The starting design is a nanobody modelled against the helices of a tetratricopeptide repeat protein from the spotted fever group. All structures and outcomes here are computed, not measured, and real binding may differ.

Target sequence: MRKLGKYQDAIKSYDLAIKYKSDYAESYLEKGIALISMGKEKAAKANFHLALKYKPDLIVEYEAIINALRKLGNNLMADEIAEKIKILKDNL

Starting nanobody, numbered sequentially rather than by an antibody scheme: QVQLQESGGGLVQAGGSLRLSCAASGRTFSLKIMGWFRQAPGKEREFVATVFLSASLTVYADFVKGRFTLSRDNAKNMVYLQMNSLKPEDTAVYYCGASDNYTDIVSGVGYDYWGQGTQVTVSS

Modelled complex:
Amino acid sequence: MRKLGKYQDAIKSYDLAIKYKSDYAESYLEKGIALISMGKEKAAKANFHLALKYKPDLIVEYEAIINALRKLGNNLMADEIAEKIKILKDNL
Amino acid sequence: QVQLQESGGGLVQAGGSLRLSCAASGRTFSLKIMGWFRQAPGKEREFVATVFLSASLTVYADFVKGRFTLSRDNAKNMVYLQMNSLKPEDTAVYYCGASDNYTDIVSGVGYDYWGQGTQVTVSS
């Protein structure tokens, strides 16, 4: 229950961001991840496709960020971002 | 082509602060990353911080430990490095670097554009 409320509040924030900038791919990525956590796979897939529509190189950029963070020894942040990209790739 | 010009270097006492600026001009719309490296005498150029311009996400070298903050002014193609709690070991020439590609960010290999550098000297 409390975890669902957290994800629902996050989705409201991402929907507001999308209202003001409808081509901001990161908002669709984060919304998709929250939807996966809520078990809403069909809606998540739609958001992941929109993220890649608006930023086709999103995965390449995030993999470059992950690689930089690992070289710098920031494995905690690298793992967090890698998890997001894994969820995206697994649910296209 | 892109030209990079650094400014804001100087002499400061340990514990002090400086703000470095990097102005990008030319064909800047294709830039993917902008960042800072430094080079002390007799040492190799060392990564400090970079921003991924599309994601607006910044990565920092471990030695920064929150003392430096990289920020940008999107409208002016400017990147700033706020340097606080400066130590004598921060003494170096600081270089702004930028690239059209996501090459090895930390090593600096593949950065296409470099400024001429600005000297930062931290006295003990």
């Amino acid at each position: 229950m409390r975890k669902l409320g957290k994800y629902q509040d996050a989705i409201k924030s991402y929907d507001l961001a999308i209202k003001y900038k409808s081509d901001y791919a990161e908002s669709y990525l984060e919304k998709g991840i929250a939807l996966i956590s809520m078990g809403k796979e069909k809606a998540a897939k739609a958001n992941f496709h929109l993220a890649l529509k608006y930023k086709p190189d999103l995965i390449v950029e995030y993999e470059a960020i992950i690689n930089a963070l690992r070289k710098l020894g920031n494995n905690l942040m690298a793992d967090e971002i890698a998890e997001k990209i894994k969820i995206l790739k697994d649910n296209l | 082509q892109v030209q990079l010009q650094e400014s804001g270097g100087g002499l400061v006492q340990a514990g002090g602060s400086l703000r470095l600026s990097c102005a990008a001009s030319g064909r800047t719309f294709s830039l993917k990353i902008m960042g800072w490296f430094r080079q002390a005498p007799g040492k190799e150029r060392e990564f400090v911080a970079t921003v991924f311009l599309s994601a607006s996400l910044t990565v920092y070298a471990d030695f920064v430990k929150g003392r430096f903050t990289l920020s940008r002014d999107n409208a002016k193609n400017m990147v700033y490095l706020q340097m606080n709690s400066l130590k004598p070991e921060d003494t170096a020439v600081y270089y702004c670097g930028a690239s059209d590609n996501y090459t090895d960010i930390v090593s600096g290999v593949g950065y296409d554009y470099w400024g001429q550098g600005t000297q930062v000297t931290v006295s003990s």

The binder's Phe52, Leu57 and Val59 (CDR2), Ile105 and Val106 (CDR3) and framework Phe47 cover a hydrophobic patch formed by target Ala64, Ile65, Ala68, Leu69 and Leu72. Around it, binder Lys32 and Asp104 form salt bridges with target Asp57 and Lys71, respectively. Each variant is compared with the parent sequence, the best design so far.

## L57M

Would L57M help or hurt the interaction? It is predicted to help. In CDR2, leucine rests against target Ile65; methionine keeps that contact and also reaches Ile81, probably because its chain is longer and more flexible. This variant becomes the parent sequence.

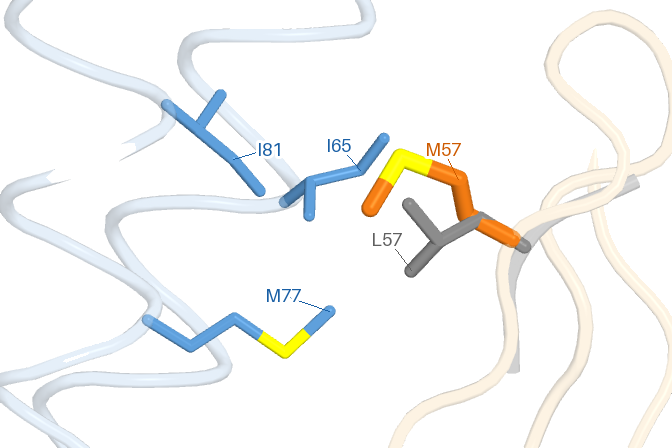
L57M beside target Ile65, Met77 and Ile81, with the old side chain gray, the new one orange and target residues blue. Only one of the repeated predictions is pictured each time, with dashes for its possible hydrogen bonds; some don't hold up in repeat predictions, and the text doesn't count them.

## K32F/V59T/D104S

Does K32F/V59T/D104S improve or spoil binding? It is predicted to spoil it badly, leaving no reliable binding position. The mutations remove CDR1's salt bridge to target Asp57, put a hydroxyl beside target Leu69 and Leu72, and drop an acid that here only grazes target Lys71. Their effects cannot be separated.

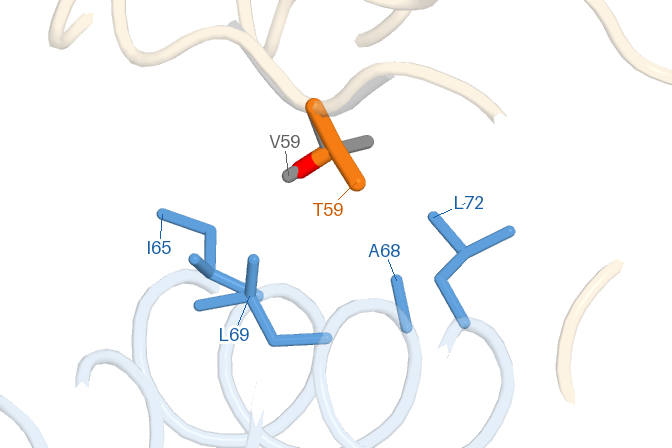
V59T, overlaid on the parent's pose, with target Ile65, Ala68, Leu69 and Leu72.

## A55S

What's the binding verdict on A55S? Indifferent: no real change is predicted. Serine keeps alanine's backbone hydrogen bond to target Glu61 and adds another, which may only repay the cost of displacing water. The parent sequence stays.

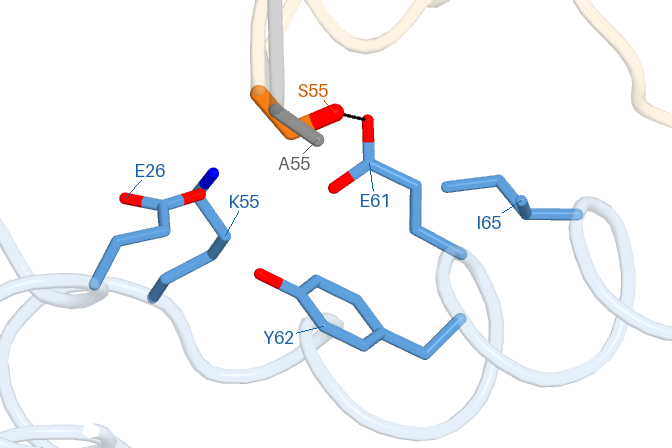
A55S with target Glu26, Lys55, Glu61, Tyr62 and Ile65.

## S54M

Could you tell me whether S54M improves affinity? No, predicted affinity drops. Methionine lies against target Lys55 and Glu61 and bonds to both through the backbone, but serine's side-chain hydrogen bond to Lys55 is gone. This charged spot seems to prefer a small polar group.

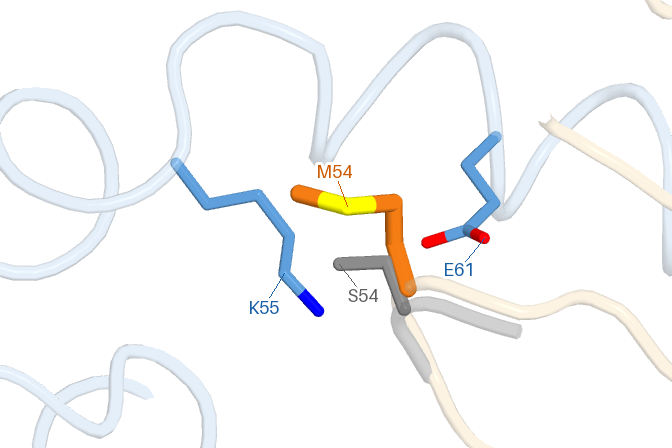
S54M with target Lys55 and Glu61.

## I33F/F52L/A55S

Gain, loss or no change from I33F/F52L/A55S? A predicted gain. In CDR1, where isoleucine had no steady contact, Phe33 takes over target Ala64 and Ile65 from position 52, whose smaller leucine keeps only Glu61. Ser55 now just skims the target, while Ser54 gains a hydrogen bond to target Glu61.

Binder Met57 trades target Ile81 for Tyr62, and binder Val59 trades Leu72 for Ile65. A55S was neutral alone, so the relocated ring is a plausible cause, though untested by itself. All three mutations are carried forward.

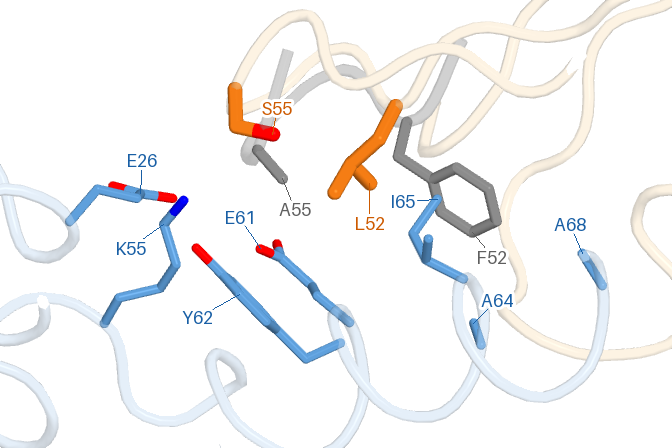
A55S and F52L with target Glu26, Lys55, Glu61, Tyr62, Ala64, Ile65 and Ala68.

## L52N/S54T/Y102R

Would L52N/S54T/Y102R help or hurt? It is predicted to hurt greatly. Asn52 hydrogen-bonds to target Glu61, Thr54 keeps serine's partners, and Arg102 in CDR3 forms salt bridges with target Asp57 and Glu61. Yet positions 102 and 33 both lose target Ala64, suggesting that charge pairing cannot replace hydrophobic cover here.

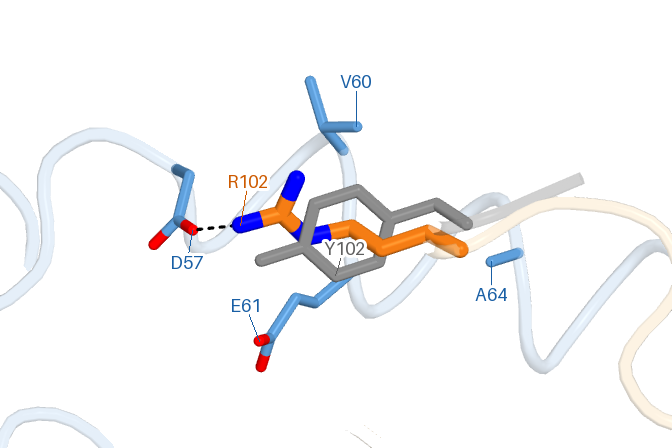
Y102R with target Asp57, Val60, Glu61 and Ala64.

## S55N

Does S55N tend to improve or spoil binding? It improves predicted binding. Serine only brushed target Tyr24, Glu26 and Lys55, whereas asparagine settles against Tyr24 and Glu26 and hydrogen-bonds to the latter. Its amide apparently has the reach that serine lacks. Asn55 joins the parent sequence.

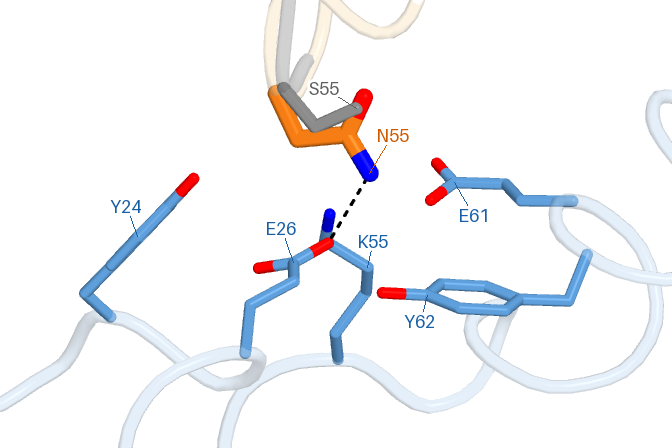
S55N with target Tyr24, Glu26, Lys55, Glu61 and Tyr62.

## N55L/Y102F/V106I

What's the verdict on N55L/Y102F/V106I? Unfavorable: much weaker predicted binding. Leu55 makes new contacts but loses the hydrogen bond to target Glu26, and Phe102 lacks the hydroxyl to bond with target Asp57. Ile106 keeps valine's contacts. Binder Phe33 also leaves target Ala64 and Ile65, so several losses may contribute.

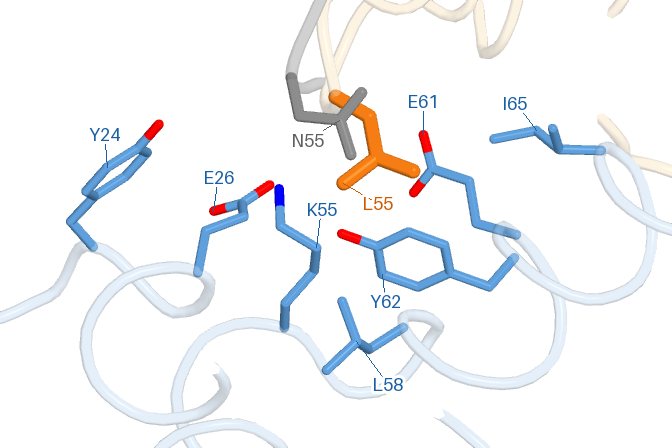
N55L with target Tyr24, Glu26, Lys55, Leu58, Glu61, Tyr62 and Ile65.

## I105F

Does I105F improve affinity? No, predicted affinity drops sharply. Isoleucine touches target Ala68; phenylalanine spreads onto Ala64 and Ile65 too, which binder Phe33 then loses, while Met57 loses target Tyr62. The rings probably compete for one patch, and new polar contacts elsewhere do not compensate.

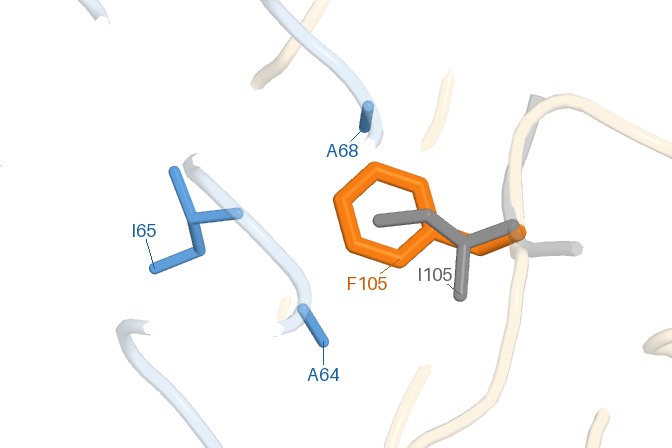
I105F with target Ala64, Ile65 and Ala68.

## K32N/N55F/V106Q

Gain, loss or no change from K32N/N55F/V106Q? A large predicted loss, with no dependable placement on the target. Lys32 was only marginally engaged, so likelier causes are losing Asn55's bond to target Glu26 and making position 106 polar beside target Ala68 and Leu72.

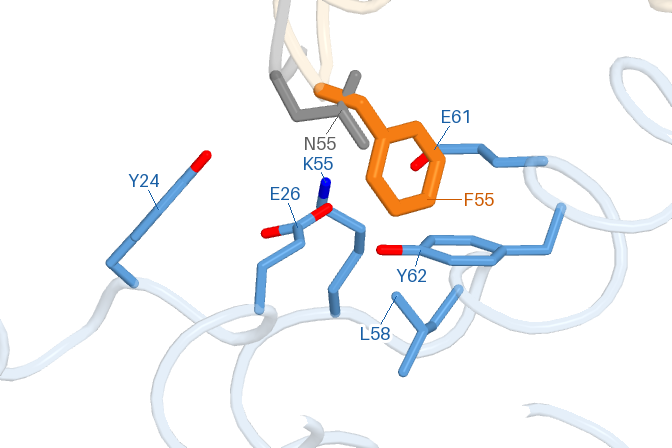
N55F, overlaid on the parent's pose, with target Tyr24, Glu26, Lys55, Leu58, Glu61 and Tyr62.

## S54G/D104G/V106L

Would S54G/D104G/V106L help or hurt? It is expected to hurt severely, and the complex becomes uncertain. The glycines remove side chains that bond to target Lys55, Glu61 and Lys71, and may loosen both loops. Leucine's own effect at 106 is unknown.

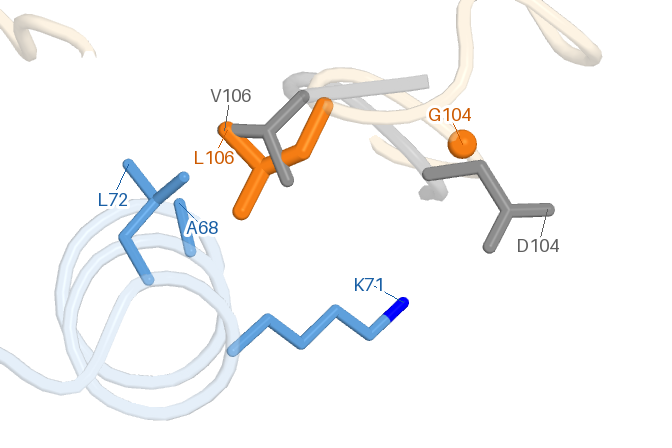
V106L and D104G, overlaid on the parent's pose, with target Ala68, Lys71 and Leu72.

## M34V/N55A/T103K

Does M34V/N55A/T103K improve or spoil binding? It is predicted to spoil it. Positions 34 and 103 have no steady target contact before or after. Ala55 still touches target Glu26 but loses the hydrogen bond and Tyr24. That is the most direct explanation, though binder Phe33 and Tyr102 also shed contacts.

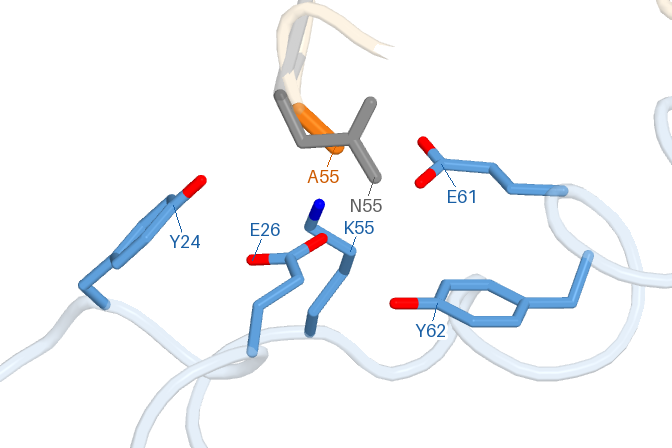
N55A with target Tyr24, Glu26, Lys55, Glu61 and Tyr62.

## D104E

What's the verdict on D104E? Indifferent: predicted binding is about the same. Either acid forms the salt bridge with target Lys71, whose flexible chain presumably accommodates the extra length. The parent sequence keeps Asp104.

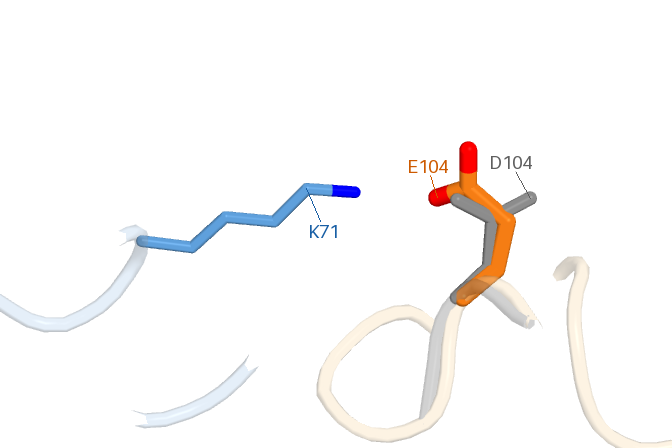
D104E with target Lys71.

## S54H/Y102M/V106S

Could you tell me whether S54H/Y102M/V106S improves affinity? No, predicted affinity falls steeply, and no convincing complex emerges. The variant enlarges position 54, removes the tyrosine lying along target Asp57, Val60, Glu61 and Ala64, and puts serine beside target Leu72. Any of these could be responsible.

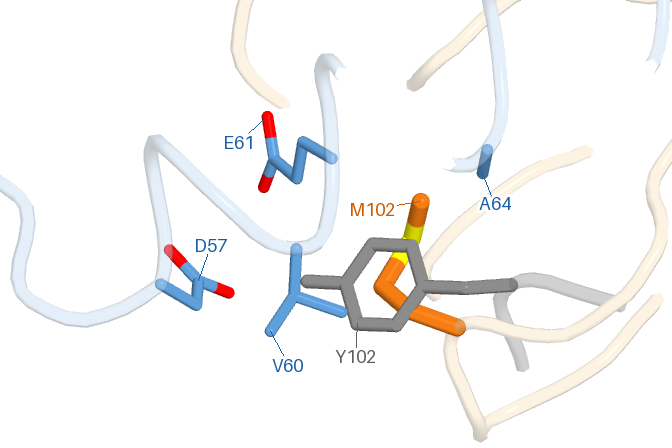
Y102M with target Asp57, Val60, Glu61 and Ala64.

## S54Q

Gain, loss or no change from S54Q? A large predicted loss. Glutamine is polar, yet scarcely meets target Lys55 and Glu61, where serine hydrogen-bonded to both. Binder Phe33 loses its patch and Asn55 its bond to target Glu26. As with methionine, the side chain is probably too long.

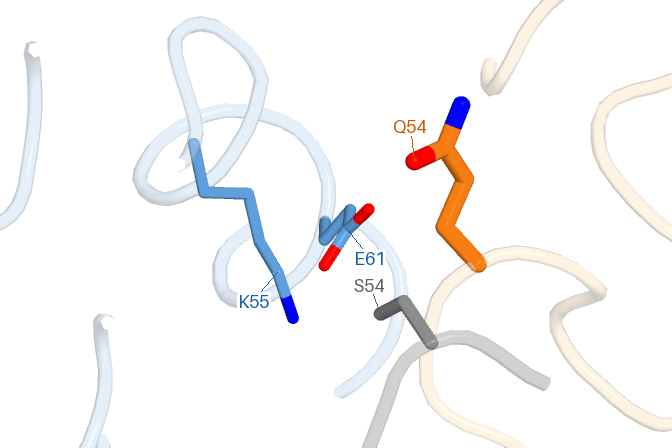
S54Q with target Lys55 and Glu61.

## D104F/I105R/V106L

Would D104F/I105R/V106L help or hurt? It is predicted to hurt badly, and the binder cannot be placed with confidence. Phe104 cannot form the salt bridge with target Lys71, Arg105 brings charge to a position facing target Ala68, and Leu106 reshapes a hydrophobic contact. No single mutation can be blamed.

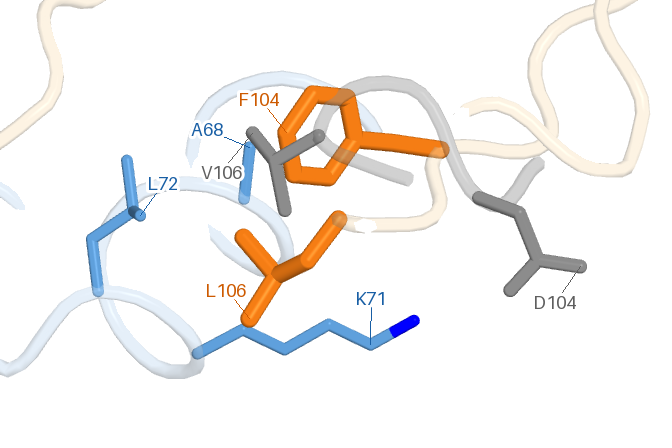
V106L and D104F, overlaid on the parent's pose, with target Ala68, Lys71 and Leu72.

## What the predictions favor

The best design carries I33F/F52L/A55N/L57M relative to the start. It has a confidently modelled interface and far better predicted binding.

Final sequence: QVQLQESGGGLVQAGGSLRLSCAASGRTFSLKFMGWFRQAPGKEREFVATVLLSNSMTVYADFVKGRFTLSRDNAKNMVYLQMNSLKPEDTAVYYCGASDNYTDIVSGVGYDYWGQGTQVTVSS

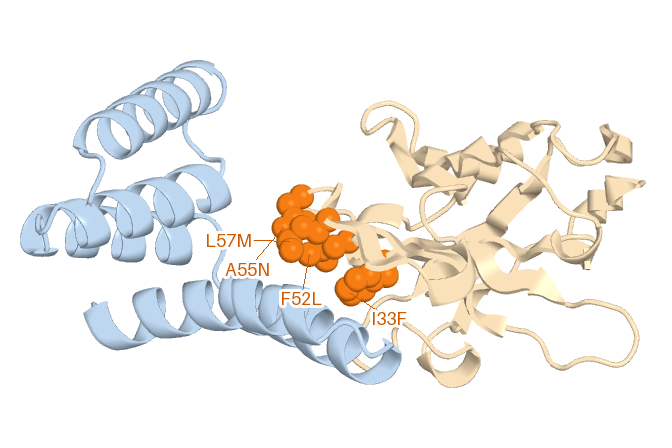
The final complex, with the target pale blue, the binder pale orange and side chains that differ from the start as orange spheres.

The predictions favor hydrophobic cover of the target's helical patch. Binder Phe33 sits over Ala64 and Ile65, with Leu52 alongside, and flexible Met57 reaches Tyr62, Ile65 and Ile81. Binder Val59, Ile105, Val106 and Phe47 together cover Ala68, Leu69 and Leu72.

At the rim, they favor polar side chains of the right length: a small serine at 54 for target Lys55 and Glu61, asparagine at 55 for Glu26, tyrosine at 102 for Asp57, and either acid at 104 for Lys71.

Avoid long side chains at 54 and a competing ring at 105. Polar replacements at 59, 105 or 106 also look unfavorable, though they appear only alongside other mutations. Extra salt bridges or hydrogen bonds do not rescue predicted binding in any variant where Phe33 loses its place against the target.